Client: What is the target?

Consultant: It is a DUF4325 domain-containing protein, and this sequence may be just one domain of it: MSKLKYDFAKEFTDTPGPRYKKLGSFSGEEFREILRDLLKRYEKIEIDGSGIRSSFSPSFLSEAFSPLCQEMGEEYFFDRVSLISSKNPKLKEKFEFYSKNLQ

The site is a mostly helical surface, bordered by strand and loop residues, that mixes hydrophobic and charged side chains.

Client: The starting binder is a nanobody, numbered sequentially along its chain: EVQLVESGGGLVQPGGSLRLSCAASDYTIPIYLMGWYRQAPGKGREFVAAISFSGSTDYADSVKGRFTISRDNSKNTVYLQMNSLRAEDTAVYYCAAGRGSSREFSYWGQGTQVTVSS

Computed backbone of the complex, before any changes:
């Protein structure tokens, strides 16, 4: 298995959407399914969020990442998955917080 | 880098059917949104249909009920089944993929010609 640098804005959206797909496009729920597929193919996934034009909401982060974090366990999940931004250094911290919280 | 290759265009009589395919080369990552646009001679490019990775679809009003979009996520391939074709469906059909923002899709194909005439 290999490592992937995933360009979030280019490959998914530059404007992250709501929690659930029924609420709107580019949802956290839909990104979770993308991430499940990536985890089947890559040992480590670094998600680069630098290209977005908006922000990652708490609801998006929680829905996209929290179910997988619970399934895999925190240590293993964070060893394999990260979300970073050169434009927003605090994104990694928010990602880790909302991945651990089911809300 | 993703490159899109369309196929399945051609000449068909009114009322006929065609099935377009678009495969993403170098598909080491899943593509969230795939879709079809078309451009008739002398006109702007117009939206036809789109499908998300989860299978959610959207159609232009002019093709609803006649066209069906589908995808195979394991192959990063999108299909457009076109039934009950009309002369006004004549256009170059372009595959688009990546993000679905109003600014632009990340990847575009070179297009395939669909001609509907008797």
């Amino acid at each position: 298995m290999s490592k992937l640098k995933y360009d979030f804005a280019k490959e998914f959206t530059d404007t992250p959407g709501p929690r659930y797909k029924k609420l709107g496009s580019f949802s956290g729920e839909e990104f979770r399914e993308i991430l499940r597929d990536l985890l089947k193919r890559y040992e480590k996934i670094e998600i680069d969020g630098s290209g977005i034009r908006s922000s990652f909401s708490p609801s998006f982060l929680s829905e996209a990442f929290s179910p997988l974090c619970q399934e895999m366990g925190e240590e293993y999940f964070f060893d394999r998955v990260s979300l970073i931004s050169s434009k927003n250094p605090k994104l990694k911290e928010k990602f880790e917080f909302y991945s651990k919280n089911l809300q | 880098e993703v490159q899109l290759v369309e196929s399945g265009g051609g000449l068909v009589q009114p009322g006929g059917s065609l099935r377009l395919s678009c495969a993403a080369s170098d598909y080491t990552i899943p593509i969230y949104l795939m879709g079809w646009y078309r451009q008739a001679p002398g006109k702007g490019r117009e939206f036809v249909a789109a499908i998300s990775f989860s299978g959610s679809t959207d159609y232009a009003d002019s093709v609803k009920g006649r066209f069906t979009i589908s995808r195979d996520n394991s192959k990063n391939t999108v299909y457009l089944q076109m039934n009950s074709l009309r002369a006004e469906d004549t256009a170059v059909y372009y595959c688009a993929a990546g993000r679905g923002s109003s600014r632009e899709f990340s990847y575009w194909g070179q297009g395939t010609q669909v001609t509907v005439s008797s």

How does it sit there?

Consultant: The structures and effects I describe are computed predictions, with no binding measurements behind them. The binder's CDR1 lies over the target's Leu4, Phe12, Phe26, Ile34 and Leu38. CDR2 meets the helix carrying Glu30 and Asp37, while CDR3 reaches Lys10, Glu11 and Asp14. Each mutant is compared with the reference, the best design so far. Mutations always refer to the binder.

Client: What does S54G do in CDR2?

Consultant: It is a predicted loss. Ser54 hydrogen-bonds to the target's Glu30, and the mutant has no reliable placement. Removing the hydroxyl may cost an anchor that this starting design needs.

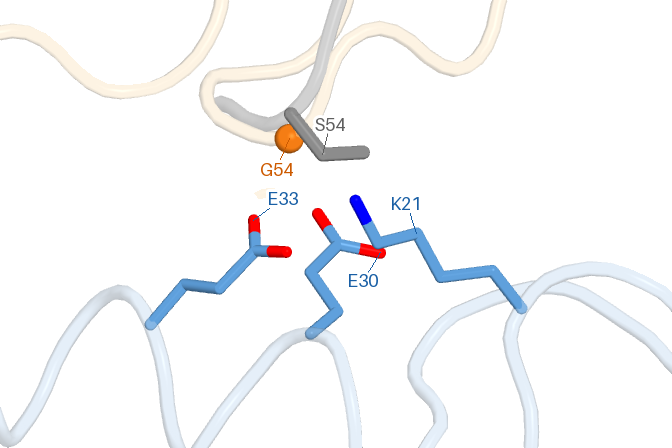
S54G near target Lys21, Glu30 and Glu33, with the old side chain gray, the new one orange and target residues blue. Here and below, any dashes link polar atoms that lie close in one sampled model; a bond that most other predictions lack is treated as absent in the text.

Client: And P30I/L33A/S106D?

Consultant: That set is predicted to be very harmful. In the reference, Pro30 rests on the target's Ile34, Asp37 and Leu38, Leu33 grazes its Phe26, and Ser106 hydrogen-bonds to its Lys10 backbone. The mutant's position is uncertain. Losing proline's rigidity could unsettle CDR1, but no mutation is isolated.

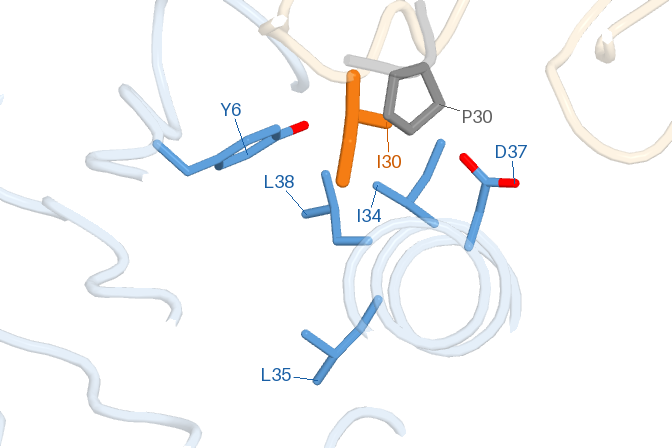
P30I overlaid on the reference pose, with target Ile34, Asp37 and Leu38.

Client: What about Y27E/L33R/S101A/S106D?

Consultant: A predicted gain, so this becomes the reference. Ser101 only brushed the target, whereas Ala101 packs against its Thr13 and Phe26 and pairs backbone to backbone with Phe12. The binder's Arg99 shifts its packing from Asp14 to Glu11, forming a salt bridge, and Gly100 bonds to the Glu11 backbone.

Glu27 skims the target's Arg41 as tyrosine did, Arg33 and Asp106 make no lasting contact, and Pro30 leaves Ile34 and Asp37. A better-seated CDR3 may explain the gain, though the credit belongs to the whole set.

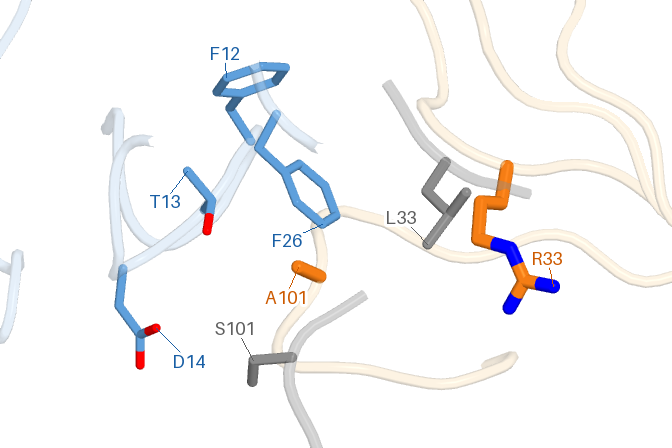
S101A and L33R with target Phe12, Thr13, Asp14 and Phe26.

Client: How does S52T fare in CDR2?

Consultant: It is predicted to be harmless, with no advantage, so Ser52 stays. Both serine and threonine only graze the target's Glu30, suggesting room for the added methyl but little for it to do.

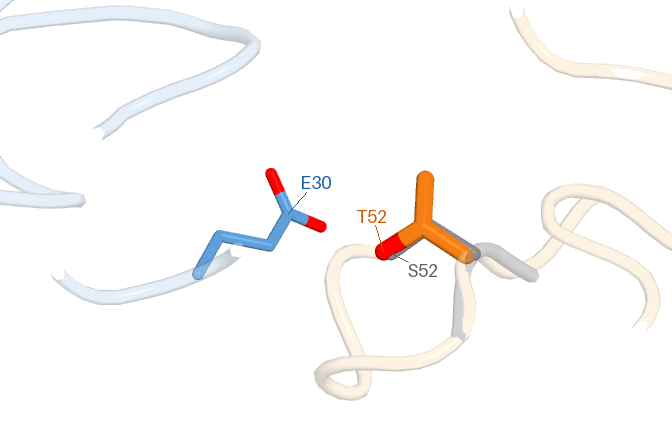
S52T beside target Glu30.

Client: What happens with T28S/F53L/S102R?

Consultant: Together they give a predicted loss. Ser28 keeps the backbone hydrogen bond to the target's Tyr42. Phe53 covered Glu33, Ile34 and Asp37, but leucine reaches only Ile34. Arg102, where serine had no stable contact, gains a salt bridge to Asp14 and a hydrogen bond to Thr15, yet approaches the target's own Arg53.

Elsewhere, the binder's Ile29 loses Leu38 and Pro30 picks up Arg41. Thinner packing and charge repulsion may outweigh the new bonds.

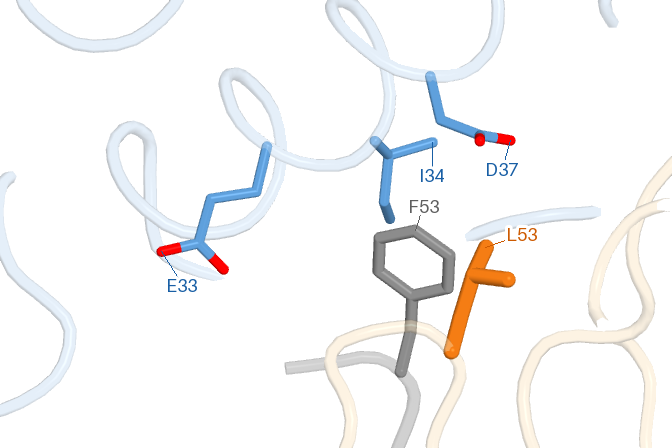
F53L against target Glu33, Ile34 and Asp37.

Client: And F53Y alone?

Consultant: The prediction is neutral, and the reference keeps Phe53. Tyrosine still packs on the target's Ile34 and Asp37, adds a hydrogen bond to Asp37 and gives up Glu33. The binder's Asn73 backbone bonds to Arg41, while Ile29 loses Leu38 and Ala101 loses Thr13. These exchanges seem to cancel.

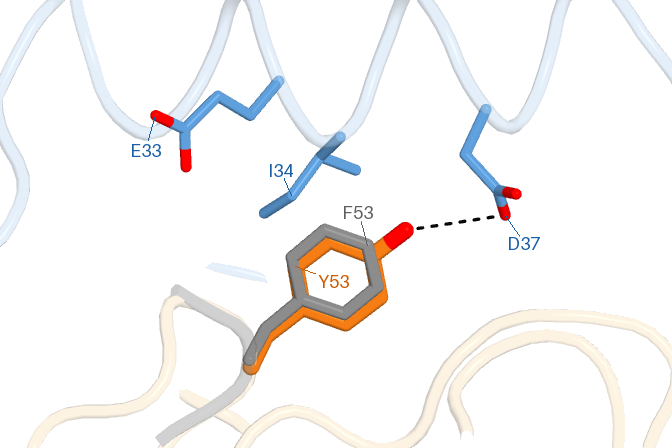
F53Y against target Glu33, Ile34 and Asp37.

Client: What do you make of T28N/F53W/S54H/A101N?

Consultant: The predicted loss is large, and no dependable arrangement emerges. Every replaced residue was engaged with the target: Thr28 with Tyr42, Phe53 with the helix around Ile34, Ser54 with Glu30, and Ala101 with Phe12, Thr13 and Phe26. All the replacements are bigger, so crowding is plausible, though I cannot say where.

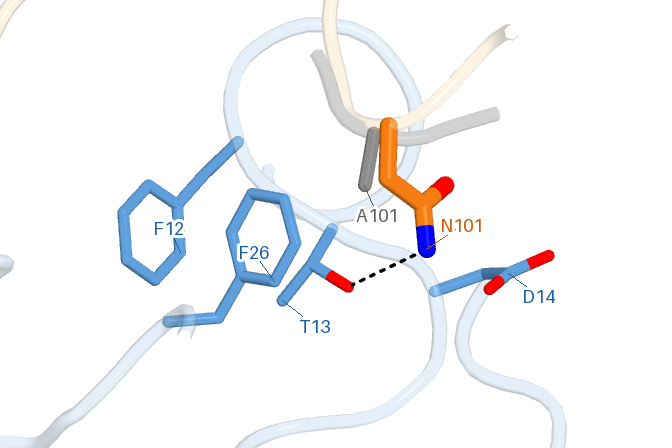
A101N near target Phe12, Thr13, Asp14 and Phe26.

Client: How about Y32R in CDR1?

Consultant: This mutation alone is predicted to be very harmful. Tyr32 nestles among the target's Phe12, Phe26 and Ile34, and both packs against and hydrogen-bonds to Glu30. With arginine, the binder cannot be placed reliably. Although it could in principle pair with Glu30, a flexible, charged chain probably substitutes poorly for a ring among hydrophobic neighbors.

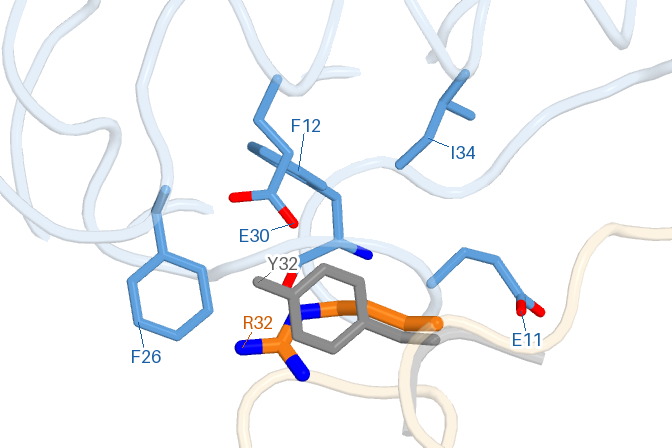
Y32R with target Glu11, Phe12, Phe26, Glu30 and Ile34.

Client: What comes of T28D/P30E/F53Y/S102Y?

Consultant: A large predicted loss, with the binding geometry unresolved. F53Y was tolerated alone, and Ser102 had no regular contact. Thr28 bonded to the target's Tyr42 and Pro30 lay on its Leu38, so I suspect the new acids, particularly Glu30 of the binder beside a hydrophobic patch and the target's Asp37. That remains an inference.

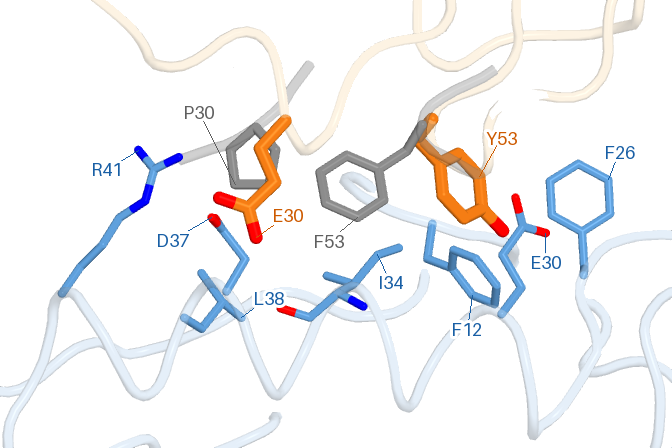
F53Y and P30E overlaid on the reference pose, with target Ile34, Asp37, Leu38 and Arg41.

Client: And I29V/R99D/G100L?

Consultant: They are predicted to be strongly harmful, leaving no convincing complex. Ile29 packed on the target's Leu4, Glu11 and Leu38, while Arg99 and Gly100 held Glu11 by salt bridge and backbone bond. Valine is a modest trim, but aspartate could repel Glu11 and leucine could hinder the backbone's approach.

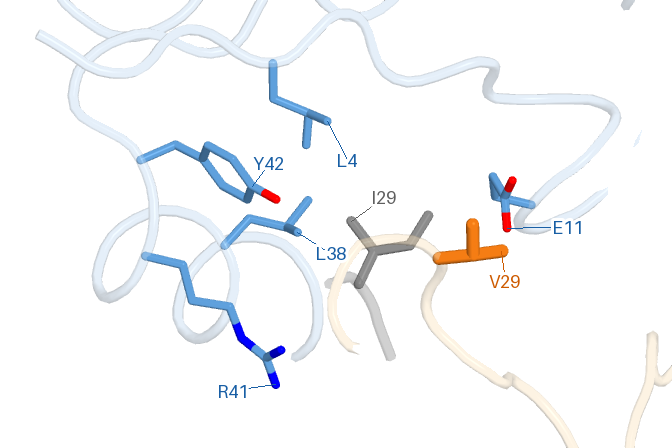
I29V overlaid on the reference pose, with target Leu4, Glu11 and Leu38.

Client: What does R99S do by itself?

Consultant: It brings a large predicted loss, and the pose becomes uncertain. Serine has neither the reach nor the charge to replace arginine's packing and salt bridge at the target's Glu11. That suggests Arg99 is an anchor, and its removal could also account for the previous result.

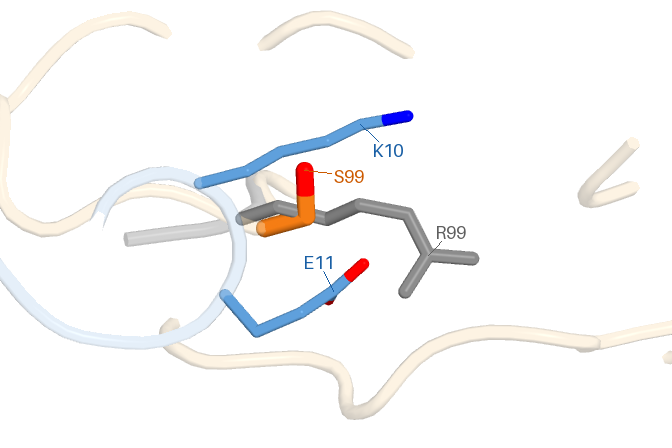
R99S overlaid on the reference pose, with target Lys10 and Glu11.

Client: What about E27Y/I29V/A101S?

Consultant: This is predicted to be helpful and becomes the reference. Val29 keeps isoleucine's contacts with the target's Leu4, Glu11 and Leu38, and adds Tyr6. Ser101 gives up alanine's packing but retains the Phe12 backbone bond and adds a hydrogen bond to the Ala9 backbone. Tyr27 still only brushes Arg41, and Pro30 regains Asp37.

Valine may settle in more snugly, though its effect is not isolated. Positions 27 and 101 are back to their starting residues, so Glu27 and Ala101 are evidently not essential.

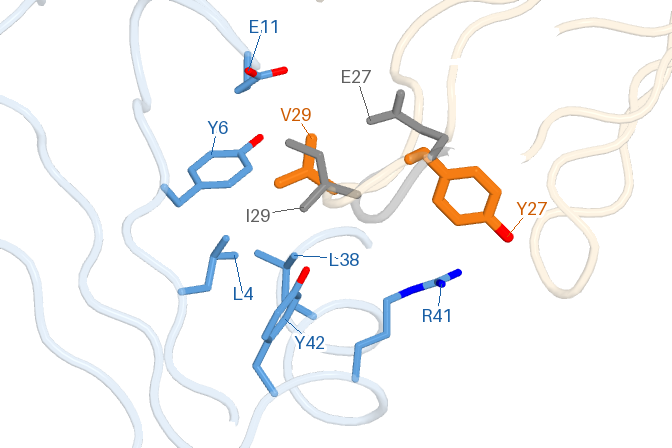
I29V and E27Y with target Leu4, Tyr6, Glu11, Leu38 and Arg41.

Client: How does Y27D/P30I/R99N compare?

Consultant: The result is a large predicted loss, without a trustworthy pose. Tyr27 was peripheral, but Pro30 packed on the target's Asp37 and Leu38. Arg99 packed on Lys10 despite their like charges and formed the Glu11 salt bridge. Given R99S, losing arginine may be explanation enough.

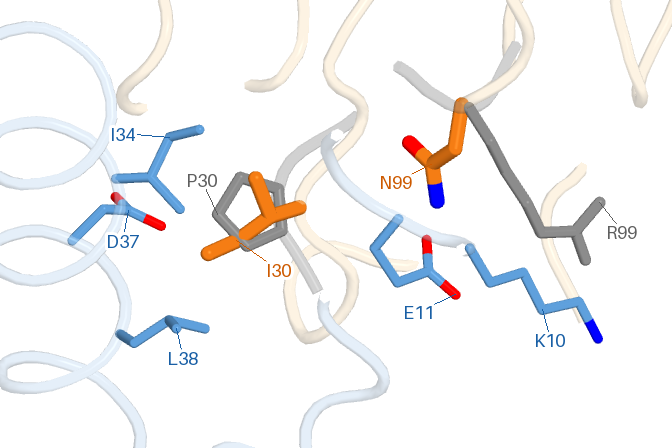
R99N and P30I overlaid on the reference pose, with target Lys10, Glu11, Asp37 and Leu38.

Client: And S54G on the current reference?

Consultant: Here it is a large predicted gain, and it is carried forward. Ser54 packed against and hydrogen-bonded to the target's Glu30, whereas Gly54 uses its backbone to bond to both Glu30 and Lys21. Meanwhile, the binder's Ser101 trades its bonds to Ala9 and Phe12 for backbone pairing with Lys10.

The same mutation was a predicted loss in the starting design, which lacked Val29, Arg33 and Asp106. Perhaps glycine lets CDR2 approach closely only when the other loops are suitably seated, but the contacts do not establish why.

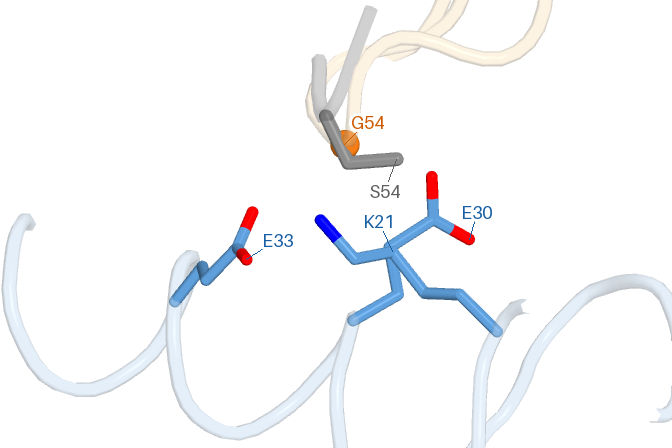
S54G near target Lys21, Glu30 and Glu33.

Client: What is the effect of V29W/P30T/R33K/S52D?

Consultant: It is predicted to be very harmful, and no clear placement remains. Tryptophan may overfill Val29's space against the target's Leu4, Tyr6 and Glu11. Threonine removes the proline ring from Asp37 and Leu38, and aspartate puts negative charge where Ser52 bonded to Glu30. Arg33 only grazed Phe26, making lysine a less likely cause.

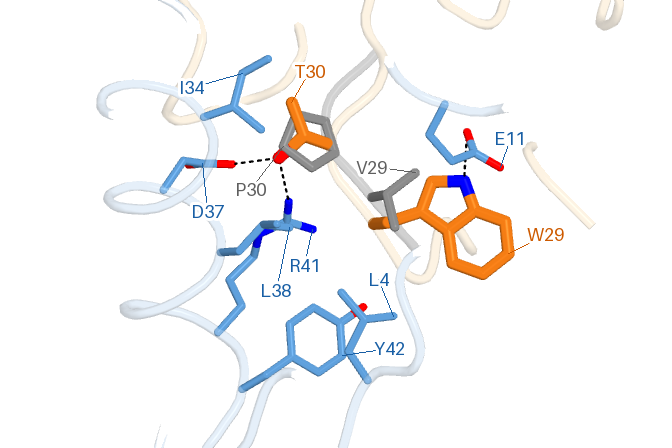
V29W and P30T with target Leu4, Glu11, Asp37 and Leu38.

Client: And F53I?

Consultant: On its own, it gives a large predicted loss. Isoleucine packs on the target's Glu30 and Ile34 but loses phenylalanine's contacts with Glu33 and Asp37. Together with the leucine and tyrosine mutants, this suggests that a flat ring spanning the helix matters more than hydrophobicity alone.

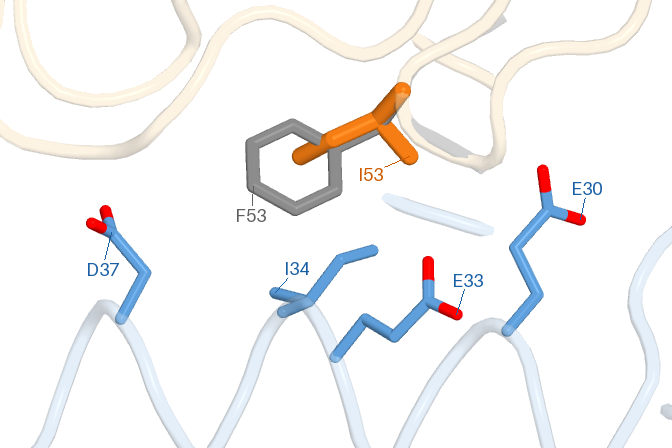
F53I against target Glu30, Glu33, Ile34 and Asp37.

Client: What about Y27D/Y32N/G54R/G100S?

Consultant: The predicted loss is large, with no credible docking. The mutant removes Tyr27 from the target's Arg41 and Tyr32 from the Phe12 and Phe26 patch. It also adds side chains to Gly54 and Gly100, whose backbones bonded to Lys21, Glu30 and Glu11. Losing the Tyr32 ring could suffice, judging by Y32R.

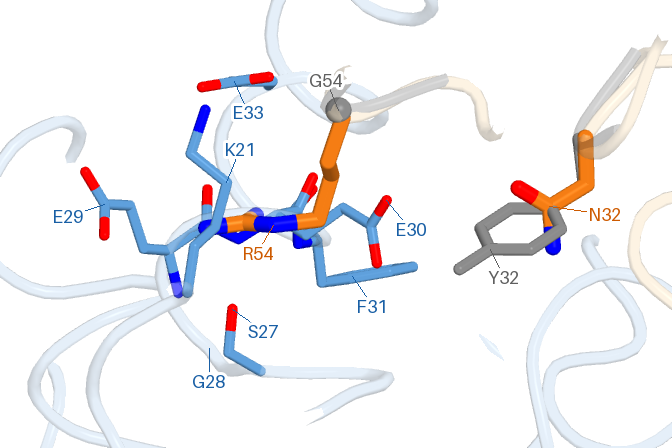
Y32N and G54R overlaid on the reference pose, with target Lys21, Glu30, Phe31 and Glu33.

Client: Which design is best overall?

Consultant: The one carrying I29V/L33R/S54G/S106D, a large predicted gain over the start, with a confidently modelled interface: EVQLVESGGGLVQPGGSLRLSCAASDYTVPIYRMGWYRQAPGKGREFVAAISFGGSTDYADSVKGRFTISRDNSKNTVYLQMNSLRAEDTAVYYCAAGRGSSREFDYWGQGTQVTVSS

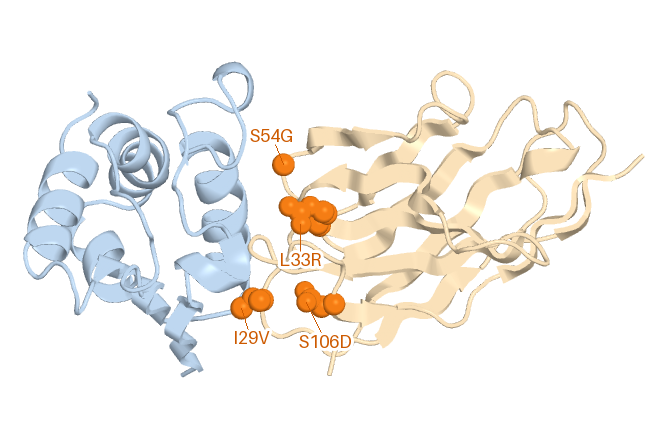
The final complex, with the target pale blue, the binder pale orange and side chains that differ from the start as orange spheres.

Client: So what does this target want from a binder?

Consultant: The predictions favor aromatic rings at two binder positions: Tyr32 among the target's Phe12, Phe26, Ile34 and Glu30, and phenylalanine or tyrosine at 53 across Ile34 and Asp37. They also favor Arg99 beside Glu11, although in the final model it packs on Lys10 and Glu11 without the earlier salt bridge.

Around these, they favor a compact hydrophobic residue at 29 facing Leu4 and Tyr6, proline at 30 over Leu38, and a small hydroxyl side chain at 52 near Glu30. Gly100 and a small residue at 101 suit backbone pairing with the target, as does Gly54 in the final background. Support for positions 29, 30, 100 and 101 comes only from combined mutations.

They disfavor replacing Tyr32 or Arg99 and putting a branched aliphatic residue at 53. More tentatively, avoid bulk where backbones meet and acids near the target's Glu11, Glu30 or Asp37.